# Designing a nanobody against a DinB-like protein

Our starting design is a nanobody that sits against a largely helical surface of a DinB-like domain-containing protein from Bacillota.

Target: MRRYKQRGIIMKENILFQLDMCWQLYLYHMNDLKEAEALWVFNSSGLQVYKQEEGWCIDWPETESYESGPPSIAWTLWHIIYWWSTALDYNFDKGTLKKEDIPWPGSVEKAKATINFLHDKWVSYLIDLSDADYLSKQYAKWPLSDRNFSDTALWLNGELMKNAAEIGYGRFLYRTCAK

Starting nanobody: QVQLVESGGGLVQPGGSLRLSCAASGSSSILGRTGWYRQAPGKQRELVAHILSVGGTDYADSVKGRFTISRDNAKNTVYLQMNSLKPEDTAVYYCNERRRRYDSSISRIVDVYDSWGQGTQVTVSS

Co-folded model of the target and the binder:
Amino acid sequence: MRRYKQRGIIMKENILFQLDMCWQLYLYHMNDLKEAEALWVFNSSGLQVYKQEEGWCIDWPETESYESGPPSIAWTLWHIIYWWSTALDYNFDKGTLKKEDIPWPGSVEKAKATINFLHDKWVSYLIDLSDADYLSKQYAKWPLSDRNFSDTALWLNGELMKNAAEIGYGRFLYRTCAK
Amino acid sequence: QVQLVESGGGLVQPGGSLRLSCAASGSSSILGRTGWYRQAPGKQRELVAHILSVGGTDYADSVKGRFTISRDNAKNTVYLQMNSLKPEDTAVYYCNERRRRYDSSISRIVDVYDSWGQGTQVTVSS
């Protein structure tokens, strides 16, 4: 009788694989992204980043409406910075970061650099956590407060996939609609 | 490449204290796993304590309750506080830092670096 050596699915490695798939899609859509393209909105009511007296500001929606149209790509990039910074702070640091502490970096190139740093830091943490840590609530304080860390990591993979797709779609709209 | 510099070793009486430092330079501010190892004459190098990138710690049974590993990210430095020192703690102490990443081209976790310091002598005289 043959003895089957069954390898279970390693949760950490599958989470990292999915994260990398999302990351490669993000990188693909970010390739050669120009400042004017990133700041473009289909509708003037779309969520945006703005230069003001004391620096950059961002729109934060009170309510969402389809009539506002899609946000700018720059706002989507800021939103990636927001949720990755918040996840790192609340799950692994002091948990004191507020959205007002997270400005638009000022350019596409600075946003890329910030997002690359956040990605590398997050991946480093995912690699170092044990299987028991993934099944624990210890590192799962934001955005999901009553679930284990594996659910939090999977949620954030989904967020990155969503944002990468939004960037790509925004570029299609820009190239066809923004003269 | 990360360069690691240990300091804080020396001669101390039994029951005394020392604090070892491992300062990292030459790479990004993202630190990996840092560990302290020791090697007594004629013995194999052994793990004393480690601190993960996320801050979790673990200790060899022989040092639990006496040694504390900690990290100051602003200074890129890892410390080993050694209290209640015994003659058996006499050794060369080495720090090690291992950082890993995910390599998309082969779908595997790979080392970015696995670096060692030159070591610092700790001598507990009876």

Numbering is sequential along each chain, without an antibody scheme. In CDR2, S53 touches target Y125 and hydrogen-bonds to target D128, while V54 rests against target F92, Y125 and L129. In CDR3, R100 lies along target I127 and forms a salt bridge with D128. Y102 covers target L16 and D20, S104 hydrogen-bonds to target D20 and Q24, and I109 meets target L16 and I127.

Every structure and outcome here is computed, from comparisons of predicted interfaces, and none is measured. Each candidate carries mutations in the nanobody and is judged against the reference, the best design so far.

1. Do S53→L and Y102→L leave binding unchanged? No, predicted binding falls sharply, and the model cannot place the nanobody reliably. Leucine has neither the hydroxyl that S53 offers target D128 nor the ring that Y102 lays over target L16 and D20. Either loss could matter, and we keep the starting design.

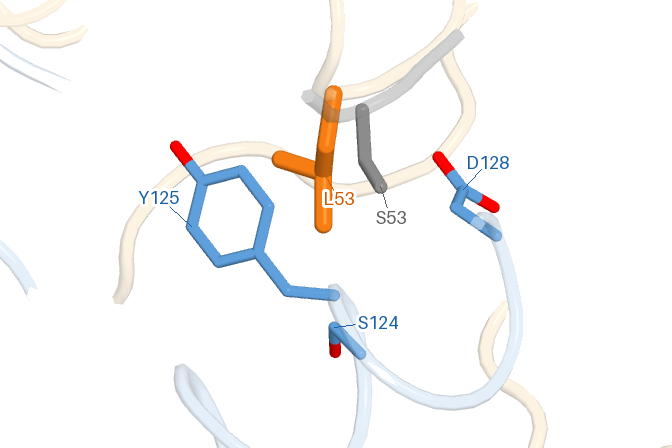
S53→L beside target S124, Y125 and D128, with the old side chain gray, the new one orange and target residues blue. The close-ups each come from a single predicted structure, whose polar contacts are dashed; the text follows the consensus of the predictions, so the two can differ.

2. Suppose we claim that the candidate with L52→K and S53→A binds about as well as the reference. True or false? False; it is predicted to bind better, and becomes the reference. K52 lies against target D128, which leucine only grazed, plausibly helped by opposite charges. A53 gives up a side-chain hydrogen bond to D128 but keeps the backbone one and adds contact with target S124. The pose shifts, bringing binder L31 onto target F117 and D120. Y102 trades target D20 for F17, and S104 loses its bond to target Q24.

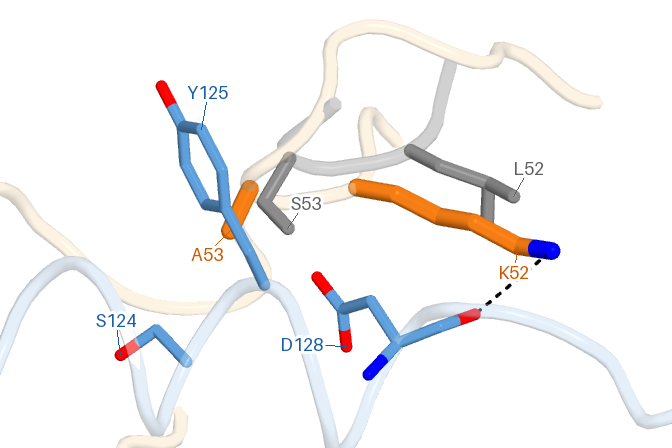
L52→K and S53→A with target S124, Y125 and D128.

3. Is the candidate with A53→S and R101→Y going to bind worse? Yes, much worse by prediction, with no dependable pose. Serine at 53 was workable in the starting design, so suspicion leans toward position 101. Yet R101 only brushes target V123 and I127, so its contacts explain little.

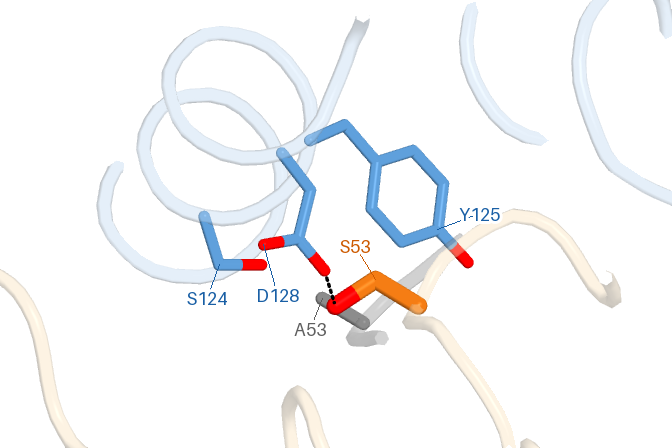
A53→S with target S124, Y125 and D128.

4. Do K52→Y and A53→R strengthen or weaken the complex? They weaken it, the model says. Both new side chains make only glancing contact around target D128, and the backbone hydrogen bond from position 53 disappears. As the pose shifts, Y102 regains target D20, but L31 leaves target F117 and D120, and R100 loses its salt bridge. Perhaps the larger residues keep CDR2 from seating closely.

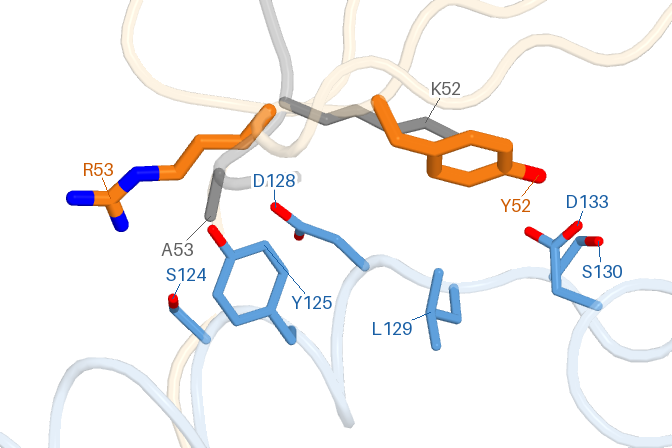
K52→Y and A53→R with target S124, Y125, D128 and S130.

5. Should G32→K count as a gain-of-binding mutation? No, it brings a large predicted loss and leaves the pose uncertain. This mutation stands alone, so the blame is clear. G32, in CDR1, lies just within reach of target S124, and a long, charged side chain probably has no room there.

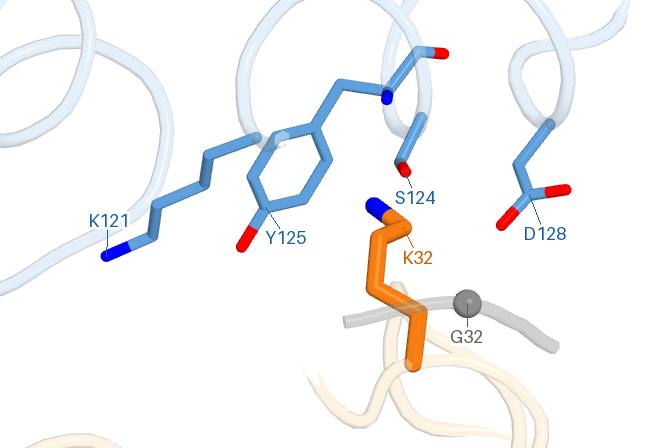
G32→K with target K121, S124, Y125 and D128.

6. How would S29→V and R101→F change the interaction? They would be expected to weaken it greatly, and no reliable pose emerges. S29 scarcely reaches target F117, and R101 is just as peripheral at target V123 and I127. Both aromatic replacements of R101 accompany a collapse, hinting at a role in loop shape, though neither is isolated.

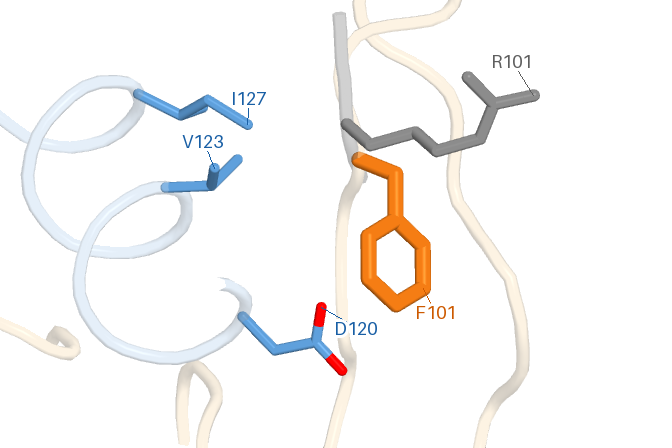
R101→F with target D120, V123 and I127.

7. Do Y102→D and I109→L leave binding as it is? No, computed binding drops steeply, without a settled pose. Aspartate removes the ring from target L16 and F17 and puts a negative charge near target D20, a likely double penalty. Leucine at 109 is a milder change, but it may disturb the fit against target I127.

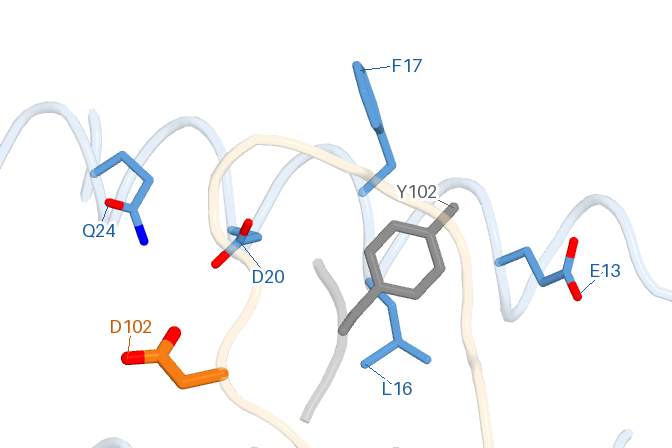
Y102→D, laid onto the reference pose, with target E13, L16, F17 and D20.

8. The candidate with K52→Y and Y102→W binds about as well as the reference: true or false? False; it is predicted to bind worse. W102 keeps target L16 and F17 and adds D20, and binder D103 no longer sits close to that like charge. However, Y52 hardly reaches target D128, A53 loses target S124, and L31 loses target F117. K52→Y now appears in two weaker candidates, making it the likelier culprit.

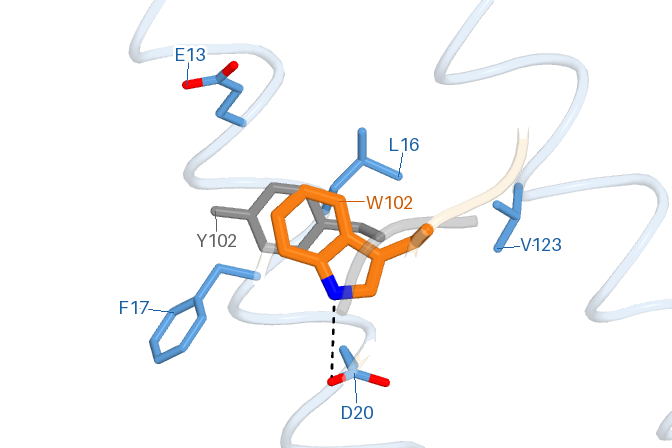
Y102→W with target E13, L16, F17 and D20.

9. Will the candidate with G32→S and R99→G bind worse? Yes, that is the prediction. Serine skims target S124 much as glycine does, but removing R99 deletes a salt bridge with target D120, and L31 slips off target F117 and D120. New contacts from I30 to target F117, R33 to target D128 and V54 to target Y139 evidently fail to compensate. The missing arginine is the more plausible cause.

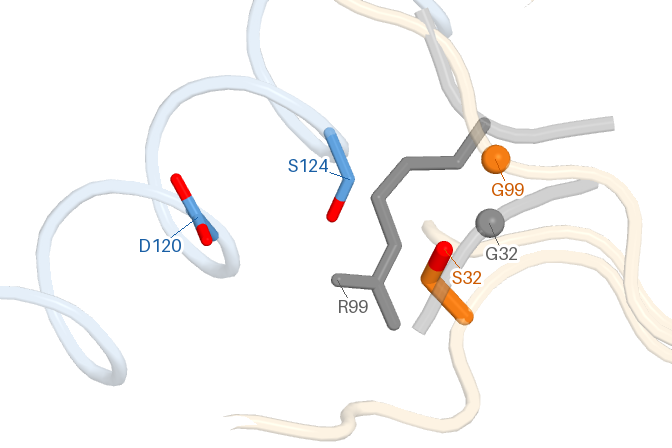
G32→S and R99→G with target D120 and S124.

10. Do R100→F and Y102→M strengthen or weaken the complex? They weaken it severely in the model, which finds no convincing placement. R100 both lies along target I127 and pairs with target D128, and phenylalanine cannot supply the charge. Methionine, meanwhile, offers target L16 and F17 a flexible chain in place of a flat ring.

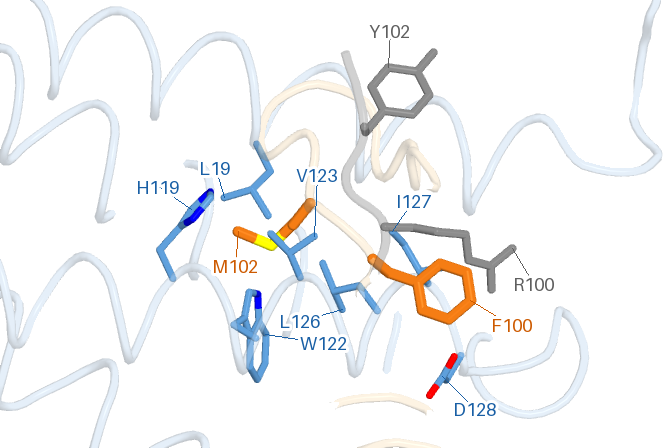
R100→F and Y102→M, laid onto the reference pose, with target V123, I127 and D128.

11. Do Y102→L and S104→R make a gain-of-binding candidate? No, predicted binding falls a long way and the pose is unresolved. S104 nestles against target F17 and hydrogen-bonds to target D20 through both backbone and side chain. Arginine complements that charge but may be too large, and leucine again removes the ring at 102.

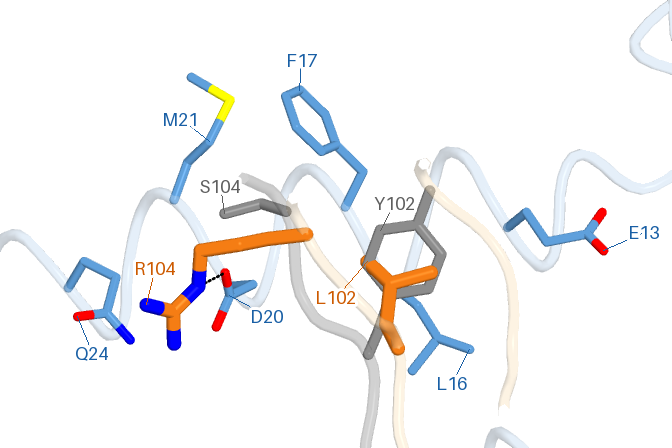
Y102→L and S104→R with target L16, F17, D20 and Q24.

12. How would V54→P change the interaction? It would strengthen it, by prediction, and this candidate becomes the reference. Proline keeps valine's contacts with target F92, Y125 and L129 and adds D128. Its compact ring suits this largely hydrophobic patch and may also steady the CDR2 backbone. With no other mutation present, the credit belongs to proline.

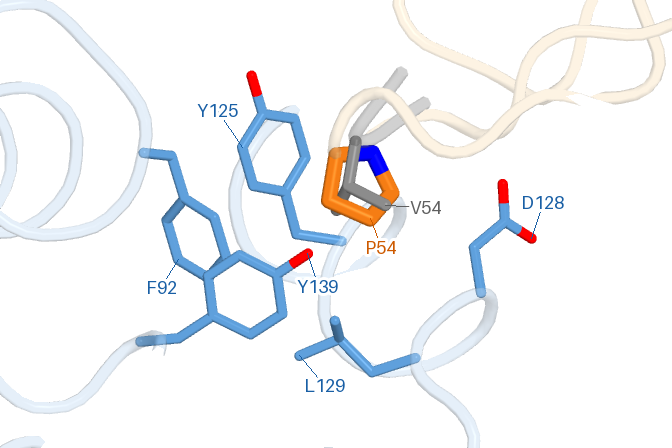
V54→P with target F92, Y125, D128 and L129.

13. Do A53→F and Y102→H leave binding unchanged? No, modelled binding declines sharply, with no trustworthy pose. A53 fits closely against target S124, Y125 and D128, where a phenyl ring probably crowds the backbone hydrogen bond. Histidine keeps a ring at 102, but a smaller, more polar one for target L16 and F17.

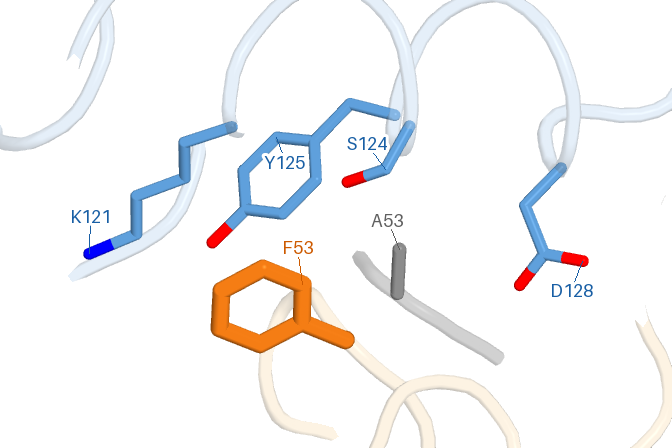
A53→F with target S124, Y125 and D128.

14. Is it true or false that the candidate with R33→T and Y102→N roughly matches the reference? False; it is predicted to bind far worse and cannot be placed with confidence. Threonine cannot keep the salt bridge from R33 to target D128, and small, polar asparagine is a poor cover for target L16 and F17. This pair cannot tell us which matters more.

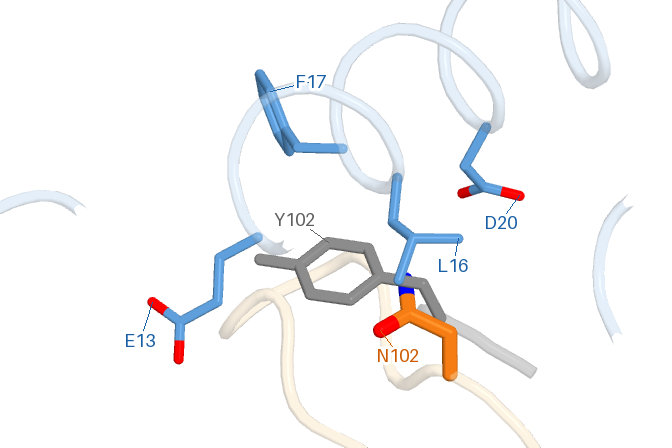
Y102→N with target E13, L16, F17 and D20.

15. Is the candidate with L31→D and S104→D going to bind worse? Yes, far worse in the calculation, which yields no firm pose. L31 lies against target F117, D120 and K121, while S104 hydrogen-bonds to target D20. Each aspartate would land beside an acidic target residue, so repulsion is a reasonable inference.

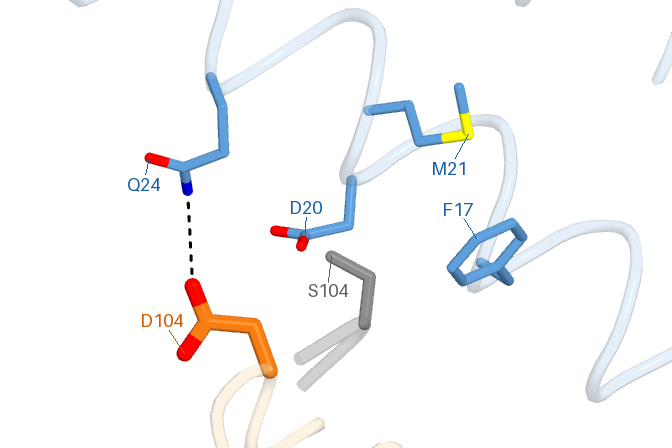
S104→D with target F17, D20 and Q24.

16. Do S28→N and Y102→W strengthen or weaken the complex? They are predicted to strengthen it, and both enter the reference. Tryptophan spans target E13, L16, F17 and D20, where tyrosine covers only L16 and F17, although S104 loses its backbone bond and close packing with D20. Position 28 makes no lasting target contact before or after. The broader ring, here without K52→Y, is the likely source of the gain, though it is not isolated.

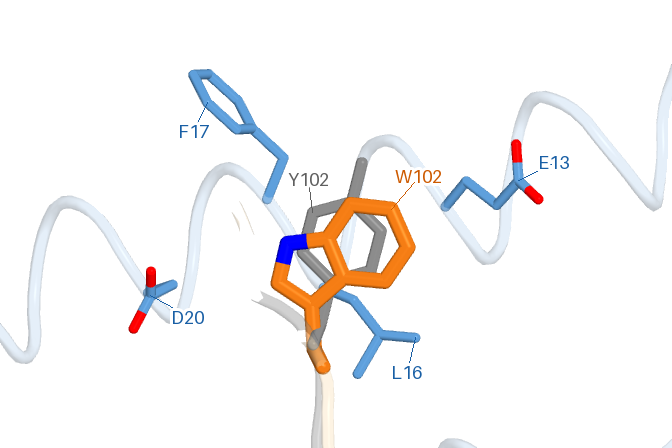
Y102→W with target E13, L16, F17 and D20.

17. Should S29→I with G32→S be considered a gain of binding? Yes, the model predicts a gain, and we carry both forward. Their own contacts do not explain it: I29 has no consistent partner, and S32 only grazes target D128. Their neighbors do engage, with I30 settling against target F117 and K121, and R33 forming its salt bridge to target D128. Similar gains accompany G32→S in candidate 9, so serine may help arrange CDR1.

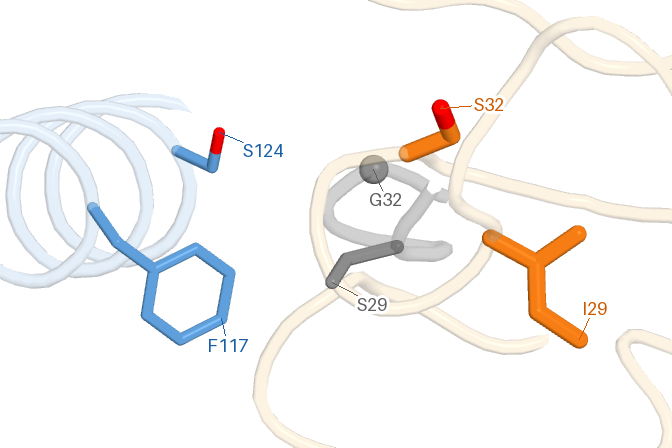
S29→I and G32→S with target F117 and S124.

18. How would R33→Y change the interaction? By prediction it likely would not, and the reference stays. Tyrosine remains against target D128 but loses the salt bridge, while K52 gains a hydrogen bond to the D128 backbone. That exchange may explain the tie, and it suggests that a charge at 33 is dispensable here.

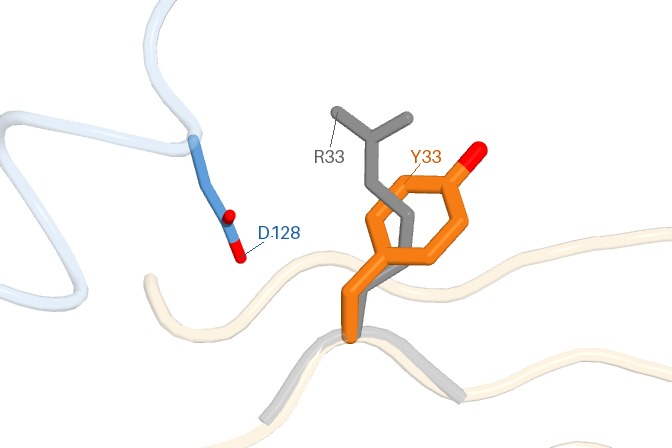
R33→Y with target D128.

The best design is candidate 17, carrying S28→N, S29→I, G32→S, L52→K, S53→A, V54→P and Y102→W. It is predicted to bind far better than the starting design, with a confidently modelled interface.

Final nanobody: QVQLVESGGGLVQPGGSLRLSCAASGSNIILSRTGWYRQAPGKQRELVAHIKAPGGTDYADSVKGRFTISRDNAKNTVYLQMNSLKPEDTAVYYCNERRRRWDSSISRIVDVYDSWGQGTQVTVSS

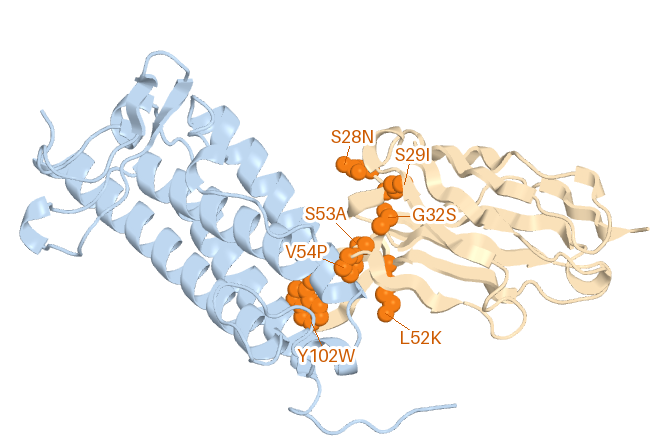
The final complex, with the target pale blue, the nanobody pale orange and side chains that differ from the start as orange spheres.

So what does this target want? Around target D128, the predictions favor positive side chains at binder positions 52 and 100, and a small residue at 53 whose backbone can make a hydrogen bond. Position 33 accepts arginine or tyrosine. Proline at 54 suits the patch formed by target F92, Y125 and L129.

At target L16 and F17, they favor a large aromatic at binder 102, with tryptophan in the best design. Beside it, a small hydrogen-bonding S104 meets target D20, and hydrophobic I109 joins target L16 and I127. Binder I30 and L31 supply nonpolar contact along target F117, D120 and K121, while R99 pairs with target D120.

The predictions argue against lysine at 32, bulk at 53, tyrosine at 52, aromatics at 101, smaller residues at 102, removal of R99 or R100, and acidic side chains facing target D20 or D120. Only the first of these warnings rests on a lone mutation; the others are inferred from pairs.